Side-chain changes in an antibody Fv against a sucrose-specific PTS component

Target sequence: MEHQRLATAVLAALGGADNLATLRYCASRVRIRLHDSAQLDRQLIEQQPSVRALLEVTVAPQLTELQLVMGPGQARPLYQALVELVGKK

Starting Fv sequence: VH: QVQLQQPGAELVKPGASVKLSCKASGYTSAFDFMHWVKQRPGRGLEWIGRIFPYLGLAAYNEKFKSKATLTVDKPSSTAYMALSSLTSADSAVYYCARVINSFTRRDFYWGQGTTLTVSS VL: QAVVTQESALTTSPGETVTLTCRSSTGAVTTSNNANWVQEKPDHLFTGLIGGTSNRFPGVPARFSGSLIGDKAALTITGGQTEDEAIYFCALIYNGALVFGGGTKLTVL

The two are predicted to dock like this:
């Protein structure tokens, strides 16, 4: 429930499941690419206590990856909650 | 019809506080946001802030950060804006606006506004 | 910080078509900006016209339409009428905030 609420806020900030082009994670980060980056509400993500930082990383010309920096062990639970919400159409 | 209900008018004294209400027909999704806007004659429209009702989290225009506090009561579907330390500069019409802003759905609804008069 | 720019004033005549524009300092306006158009008449008569770029609010006359034209949001009044004389504001969503233009004063002569 706590991770589901966090994932819901993240999706709202990103313009919803249909705006997600890719969703990945690593040890400390959830990595997101959007179809339309203009849809981002940065402050809503930054207001989440569990998100330590929101980074925008240019991975190619005109392609920015959003990276949510999480605490140790917290990237996977958020990633899994996001996958579950995206699959619940 | 009317999806947002605001009181028509409020009369308050300088130095006081007021809590303006905006009753919605319910929050239908996690992409549903409530915005607040100030209108003064000849001064255009000013964005005060927005609240994310799903989690009760607010964001503010820096100009209003010390003046306004946004809250929501989810059971009654009512958003509130508290304005503190009122002066004549706070006399204005205040609108709430319900914004749905997801990749596949973009909707925008205005309340009818509350006229706030700050007068001795 | 996004700045939204509108024409300060436009003049039209009854029966003519006029287009008001809404430009963003941050780049092209897209549907993600959820463009909204509102009409202000004397005595603070505030009427919502268009939301979601092109969606007319209930009760708004069909002569009002919203679109994207080039890099801008646009409000088109087809066959304008004398009662359309007003100030028109556009608003865009940017980074979760609502950013207003300065308004266009439309005169109908």
């Amino acid at each position: 429930m706590e991770h589901q609420r966090l994932a819901t806020a993240v999706l709202a900030a990103l313009g919803g499941a249909d705006n997600l082009a890719t969703l990945r994670y690593c040890a400390s980060r959830v990595r997101i690419r959007l179809h339309d980056s203009a849809q981002l509400d940065r402050q809503l993500i930054e207001q989440q206590p569990s998100v330590r930082a929101l980074l925008e990383v240019t991975v190619a010309p005109q392609l920015t990856e959003l990276q949510l920096v999480m605490g140790p062990g917290q990237a996977r639970p958020l990633y899994q909650a996001l996958v579950e919400l995206v699959g619940k159409k | 019809q009317v999806q947002l209900q605001q009181p028509g008018a409020e009369l308050v004294k300088p130095g006081a506080s007021v809590k303006l209400s905006c009753k919605a027909s319910g929050y239908t999704s996690a992409f549903d946001f409530m915005h607040w806007v100030k209108q003064r004659p000849g001064r255009g429209l000013e964005w005060i802030g927005r609240i994310f009702p799903y989690l009760g989290l607010a964001a503010y225009n820096e100009k209003f950060k010390s003046k306004a506090t946004l809250t929501v009561d989810k059971p009654s579907s009512t958003a509130y804006m508290a304005l503190s330390s009122l002066t004549s500069a706070d006399s204005a019409v205040y609108y709430c606006a319900r914004v749905i802003n997801s990749f596949t759905r973009r909707d925008f609804y205005w309340g009818q506004g509350t006229t706030l008069t700050v007068s001795s | 910080q996004a700045v939204v720019t509108q024409e300060s004033a436009l003049t039209t005549s009854p029966g003519e078509t006029v287009t008001l524009t809404c430009r963003s300092s941050t780049g092209a306006v897209t549907t993600s900006n959820n463009a909204n158009w509102v009409q202000e008449k004397p005595d603070h008569l505030f009427t919502g016209l268009i939301g979601g770029t092109s969606n007319r609010f209930p009760g708004v006359p069909a002569r009002f339409s919203g679109s994207l034209i080039g890099d801008k949001a646009a409000l088109t009044i087809t066959g304008g009428q004398t009662e359309d004389e007003a100030i028109y504001f556009c608003a865009l969503i940017y980074n979760g905030a609502l950013v207003f233009g300065g308004g266009t004063k439309l005169t109908v002569l």

The target is the PTS system sucrose-specific IIC component from Erwiniaceae, possibly a single domain of it. The site spans two helical stretches, around A9 and A12 and around L44 and Q47, together with loop residues such as G15, D36 and D41. Binder residues are marked HC (heavy chain) or LC (light chain) and numbered sequentially along each chain; unmarked residues belong to the target. All structures are predictions, and every outcome is inferred from them without measurement. Each step modifies the incumbent, the best design so far, and is compared with it.

Step 1. LC S32→G removes a CDR-L1 side chain from a residue that hydrogen-bonds to D36 and Q39 and rests against A38. The change is predicted to be strongly advantageous and enters the incumbent. Glycine retains just a hydrogen bond to D36, made through its backbone. Since contacts are lost, the gain may come from a closer fit or greater backbone freedom.

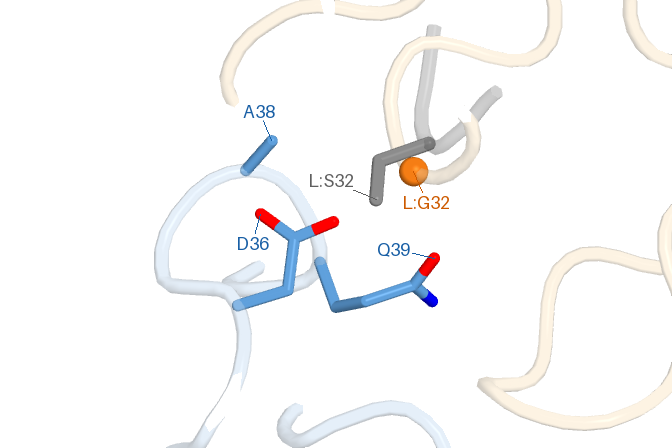
LC S32→G beside target D36, A38 and Q39, with the old side chain in gray, the new one in orange and target residues in blue. Here and below, any dashes link polar atoms that lie close in one sampled model; the description keeps to bonds found in a majority of the models.

Step 2. HC F33→H puts a smaller, polar ring in CDR-H1, where phenylalanine lies against L44. The prediction is severely damaging. Histidine only grazes D41 and L44, the bonds to Q39 rearrange, and HC L57 leaves Q47. A polar ring is probably a poor cover for the leucine.

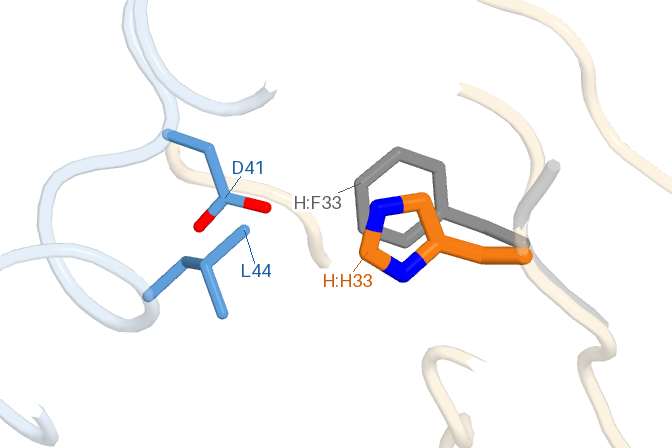
HC F33→H with target D41 and L44.

Step 3. HC N101→E alters a CDR-H3 residue whose backbone hydrogen-bonds to Q39. This is predicted to be highly damaging. Glutamate makes only marginal contact with A12, G15 and Q39, and HC F103 loses D36. The likely cost is a negative charge with no positive partner among these neighbours.

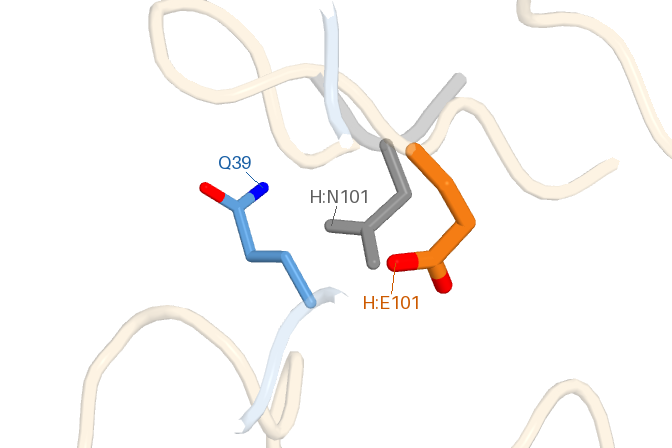
HC N101→E with target Q39.

Step 4. In CDR-L3, LC N95→K replaces an asparagine that hydrogen-bonds to the backbone of R42. The substitution is predicted to be damaging. Lysine instead forms a backbone-to-backbone bond with A38, while HC N101 and HC F103 release Q39 and D36. Extra packing on A12 and L44 does not compensate, perhaps because a long cationic chain is ill suited beside R42.

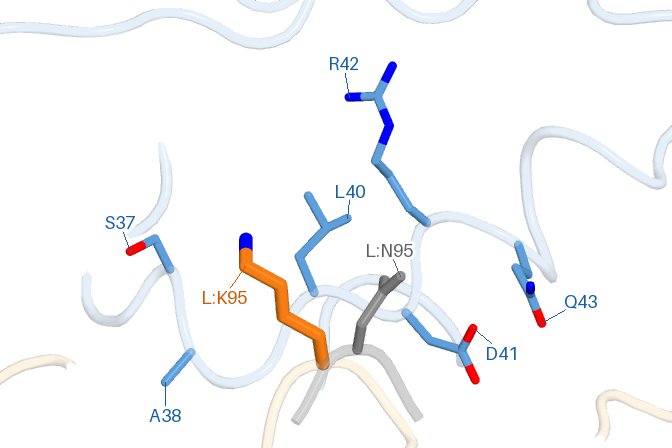
LC N95→K against target residues S37, A38 and L40 to Q43.

Step 5. HC Y54→F deletes the hydroxyl from a CDR-H2 ring that sits on T8. It is predicted to be tolerated, with no clear gain, so the incumbent keeps tyrosine. Phenylalanine covers T8 too, suggesting that the ring supplies the useful contact.

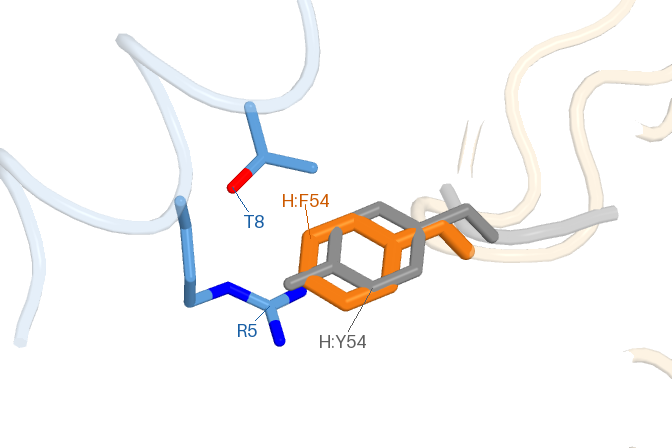
HC Y54→F near target R5 and T8.

Step 6. LC N95→T revisits the asparagine bonded to the R42 backbone. A damaging effect is predicted. Threonine merely brushes A38, L40 and D41, although HC L57 picks up L44. Its short, branched side chain seems to offer neither the hydrogen bond nor useful packing in exchange.

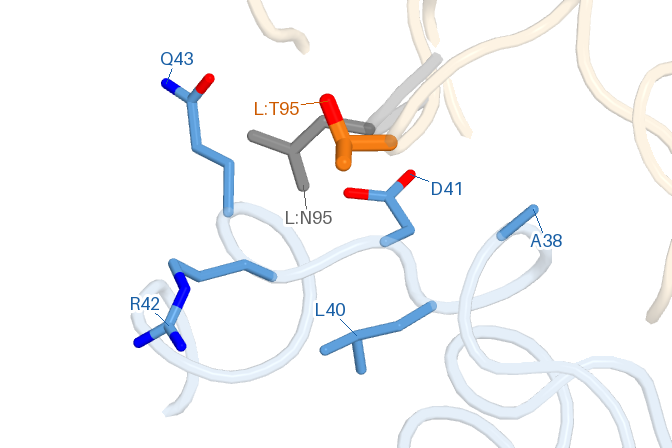
LC N95→T with target A38 and L40 to Q43.

Step 7. HC R50→N shortens and neutralises the arginine that forms a salt bridge with D41. The result is predicted to be severely damaging. No reliable pose emerges, so new contacts cannot be described, but the salt bridge plausibly anchors the complex.

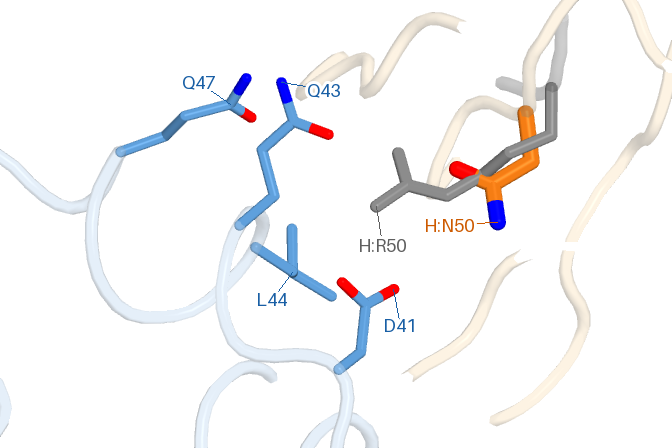
HC R50→N with target D41, Q43, L44 and Q47.

Step 8. HC R50→Y offers D41 a phenol in place of its salt-bridge partner. This too is predicted to be very damaging. Tyrosine both touches and hydrogen-bonds to D41, yet HC F52 loses A9, and the backbone bonds from HC A58 to Q47 and HC N101 to Q39 disappear. A neutral donor apparently cannot stand in for the positive charge.

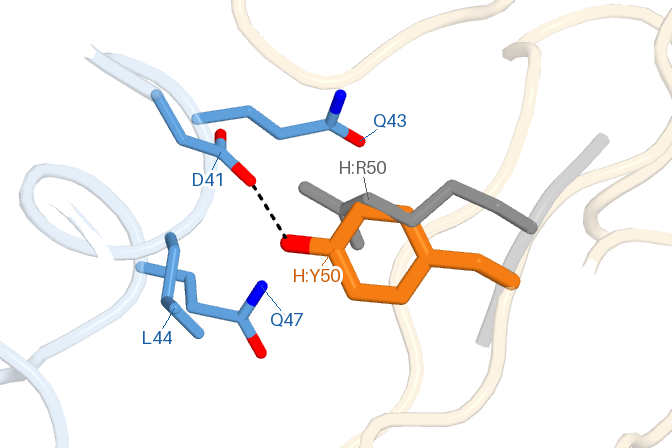
HC R50→Y with target D41, Q43, L44 and Q47.

Step 9. HC F33→L exchanges the ring over L44 for an aliphatic group. The change is predicted to be heavily damaging. Leucine loses L44 and scarcely reaches D41, and HC N101 parts from Q39. Hydrophobicity alone therefore seems insufficient without the reach and flat shape of phenylalanine.

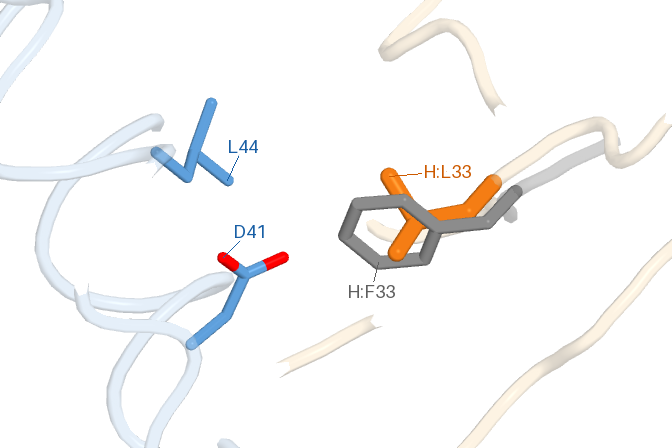
HC F33→L with target D41 and L44.

Step 10. LC G32→E adds a charged side chain to the glycine whose backbone bonds to D36. The predicted effect is strongly damaging. Glutamate hydrogen-bonds to S37 and leans on A38, but the D36 bond goes, as do contacts from HC N101 to Q39 and HC T104 to D18. Bulk and negative charge near D36 probably displace the binder.

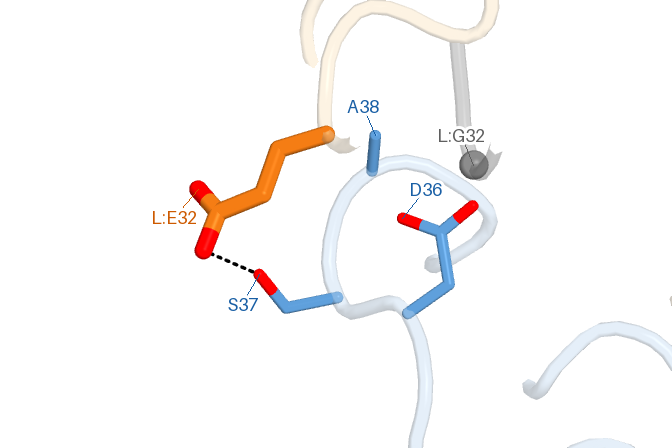
LC G32→E with target D36, S37 and A38, the old binder laid onto the new pose.

Step 11. HC L57→M and HC N101→L are made together, at a CDR-H2 leucine touching Q47 and the asparagine whose backbone bonds to Q39. The pair is predicted to be advantageous, and both join the incumbent. Methionine spreads across L44, Q47 and Q48, while leucine meets A12 and G15. HC F31 shifts from G16 to L11, HC F33 gains A12 and HC Y54 gains R5, though HC F103 loses N19 and its bond to G15. Broader nonpolar packing may outweigh the lost hydrogen bonds, but neither change can be credited alone.

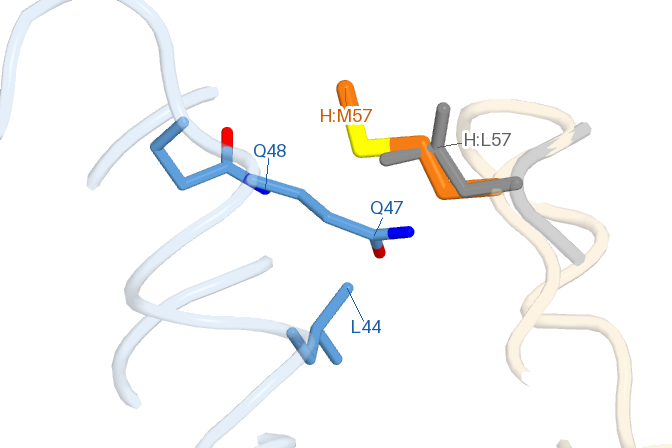
HC L57→M with target L44, Q47 and Q48.

Step 12. HC L55→V trims a CDR-H2 leucine in faint contact with R5, A9 and Q48, while LC N95→L replaces the partner of the R42 backbone. Together they are predicted to be damaging. Valine remains peripheral, and the new leucine contacts A38 and L40 and bonds to A38 backbone to backbone. HC R106 trades packing on Q39 for a salt bridge with D18, and LC G32 releases D36. These mixed shifts do not identify the cause.

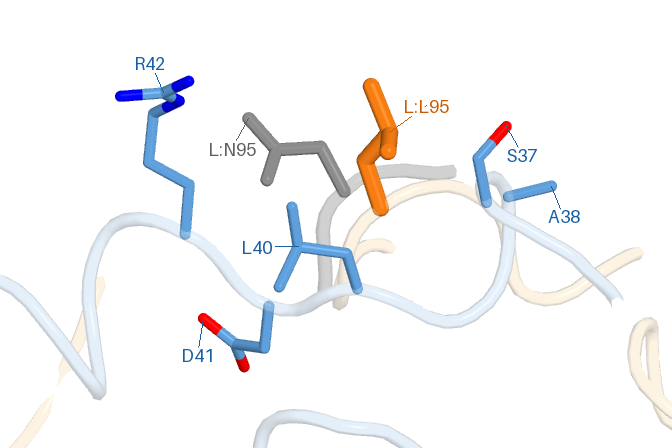
LC N95→L with target S37, A38, L40, D41 and R42.

Step 13. HC F33→W enlarges the ring that now spans A12 and L44. It is predicted to be severely damaging. Tryptophan keeps A12 but loses L44, while HC F103 leaves K89 and HC R106 stops packing against Q39. With histidine and leucine also disfavoured, this space appears closely matched to phenylalanine.

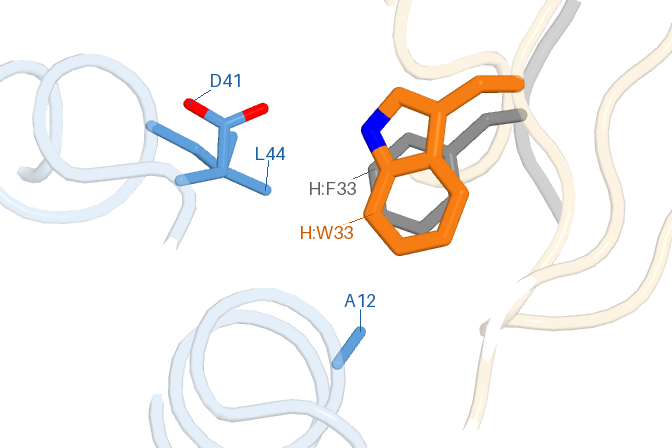
HC F33→W with target A12, D41 and L44.

Step 14. HC T104→G strips the side chain from a CDR-H3 residue that now only skims D18. The change is predicted to be advantageous and is carried forward. The glycine backbone hydrogen-bonds to D18, and HC R106 forms a salt bridge with the same aspartate. LC Y94 and LC N95 also engage A38, although LC G32 loses D36 and HC R106 loses its packing on Q39. Removing the threonine probably lets the loop settle around the carboxylate.

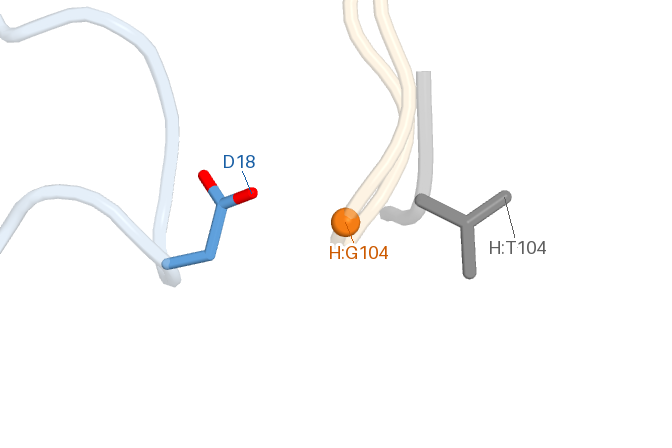
HC T104→G with target D18.

Step 15. LC N95→L is made alone, at an asparagine now bonded to the backbones of both A38 and R42. It is predicted to be tolerated without improving on the incumbent, which stands. Leucine keeps the A38 bond, and its packing on A38 and L40 apparently offsets the lost R42 bond. This casts suspicion on HC L55→V in step 12, although the background design differs.

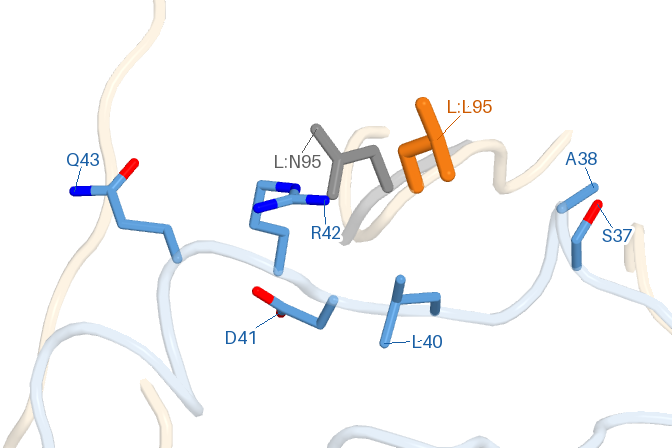
LC N95→L among target residues S37, A38 and L40 to Q43.

Step 16. LC F57→L, at a CDR-L2 position with no stable target contact, is combined with LC N95→L, at the residue bonded to A38 and R42. The combination is predicted to be neutral, and neither change is retained. LC L95 behaves as in step 15, and LC L57 stays off the interface, which likely explains its lack of effect.

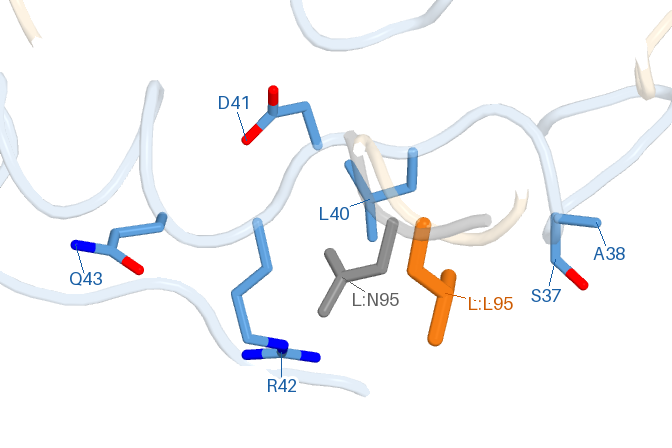
LC N95→L with target S37, A38, L40, D41, R42 and Q43.

The best design is the incumbent from step 14, carrying LC S32→G, HC L57→M, HC N101→L and HC T104→G. It is predicted to be strongly advantageous relative to the start, and its interface is modelled with confidence.

Final Fv sequence: VH: QVQLQQPGAELVKPGASVKLSCKASGYTSAFDFMHWVKQRPGRGLEWIGRIFPYLGMAAYNEKFKSKATLTVDKPSSTAYMALSSLTSADSAVYYCARVILSFGRRDFYWGQGTTLTVSS VL: QAVVTQESALTTSPGETVTLTCRSSTGAVTTGNNANWVQEKPDHLFTGLIGGTSNRFPGVPARFSGSLIGDKAALTITGGQTEDEAIYFCALIYNGALVFGGGTKLTVL

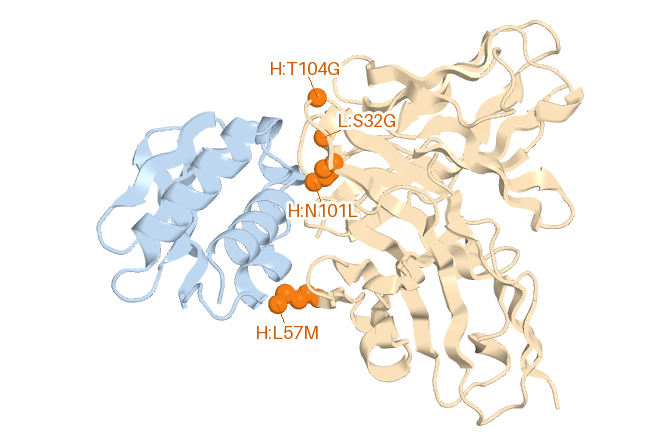
The whole final complex, with the target in pale blue, the binder in pale orange and side chains that differ from the start as orange spheres.

Against this target, the predictions favour a nonpolar core supported by arginines facing two aspartates. HC F33 and HC F52 cover A12 and L44, HC F31 lies on L11 and A12, and either tyrosine or phenylalanine at HC 54 serves for T8. Methionine at HC 57 and leucine at HC 101 are favoured as a pair. HC R50 pairs with D41, and HC R106 with D18. Glycine is preferred at HC 104 and LC 32, where side chains seem to hinder approach to the target's loops. LC 95 accepts asparagine for the R42 backbone or, in the final background, leucine for A38 and L40. The predictions argue against histidine, leucine or tryptophan at HC 33, neutral replacements for HC R50, glutamate at HC 101 or LC 32, and lysine or threonine at LC 95.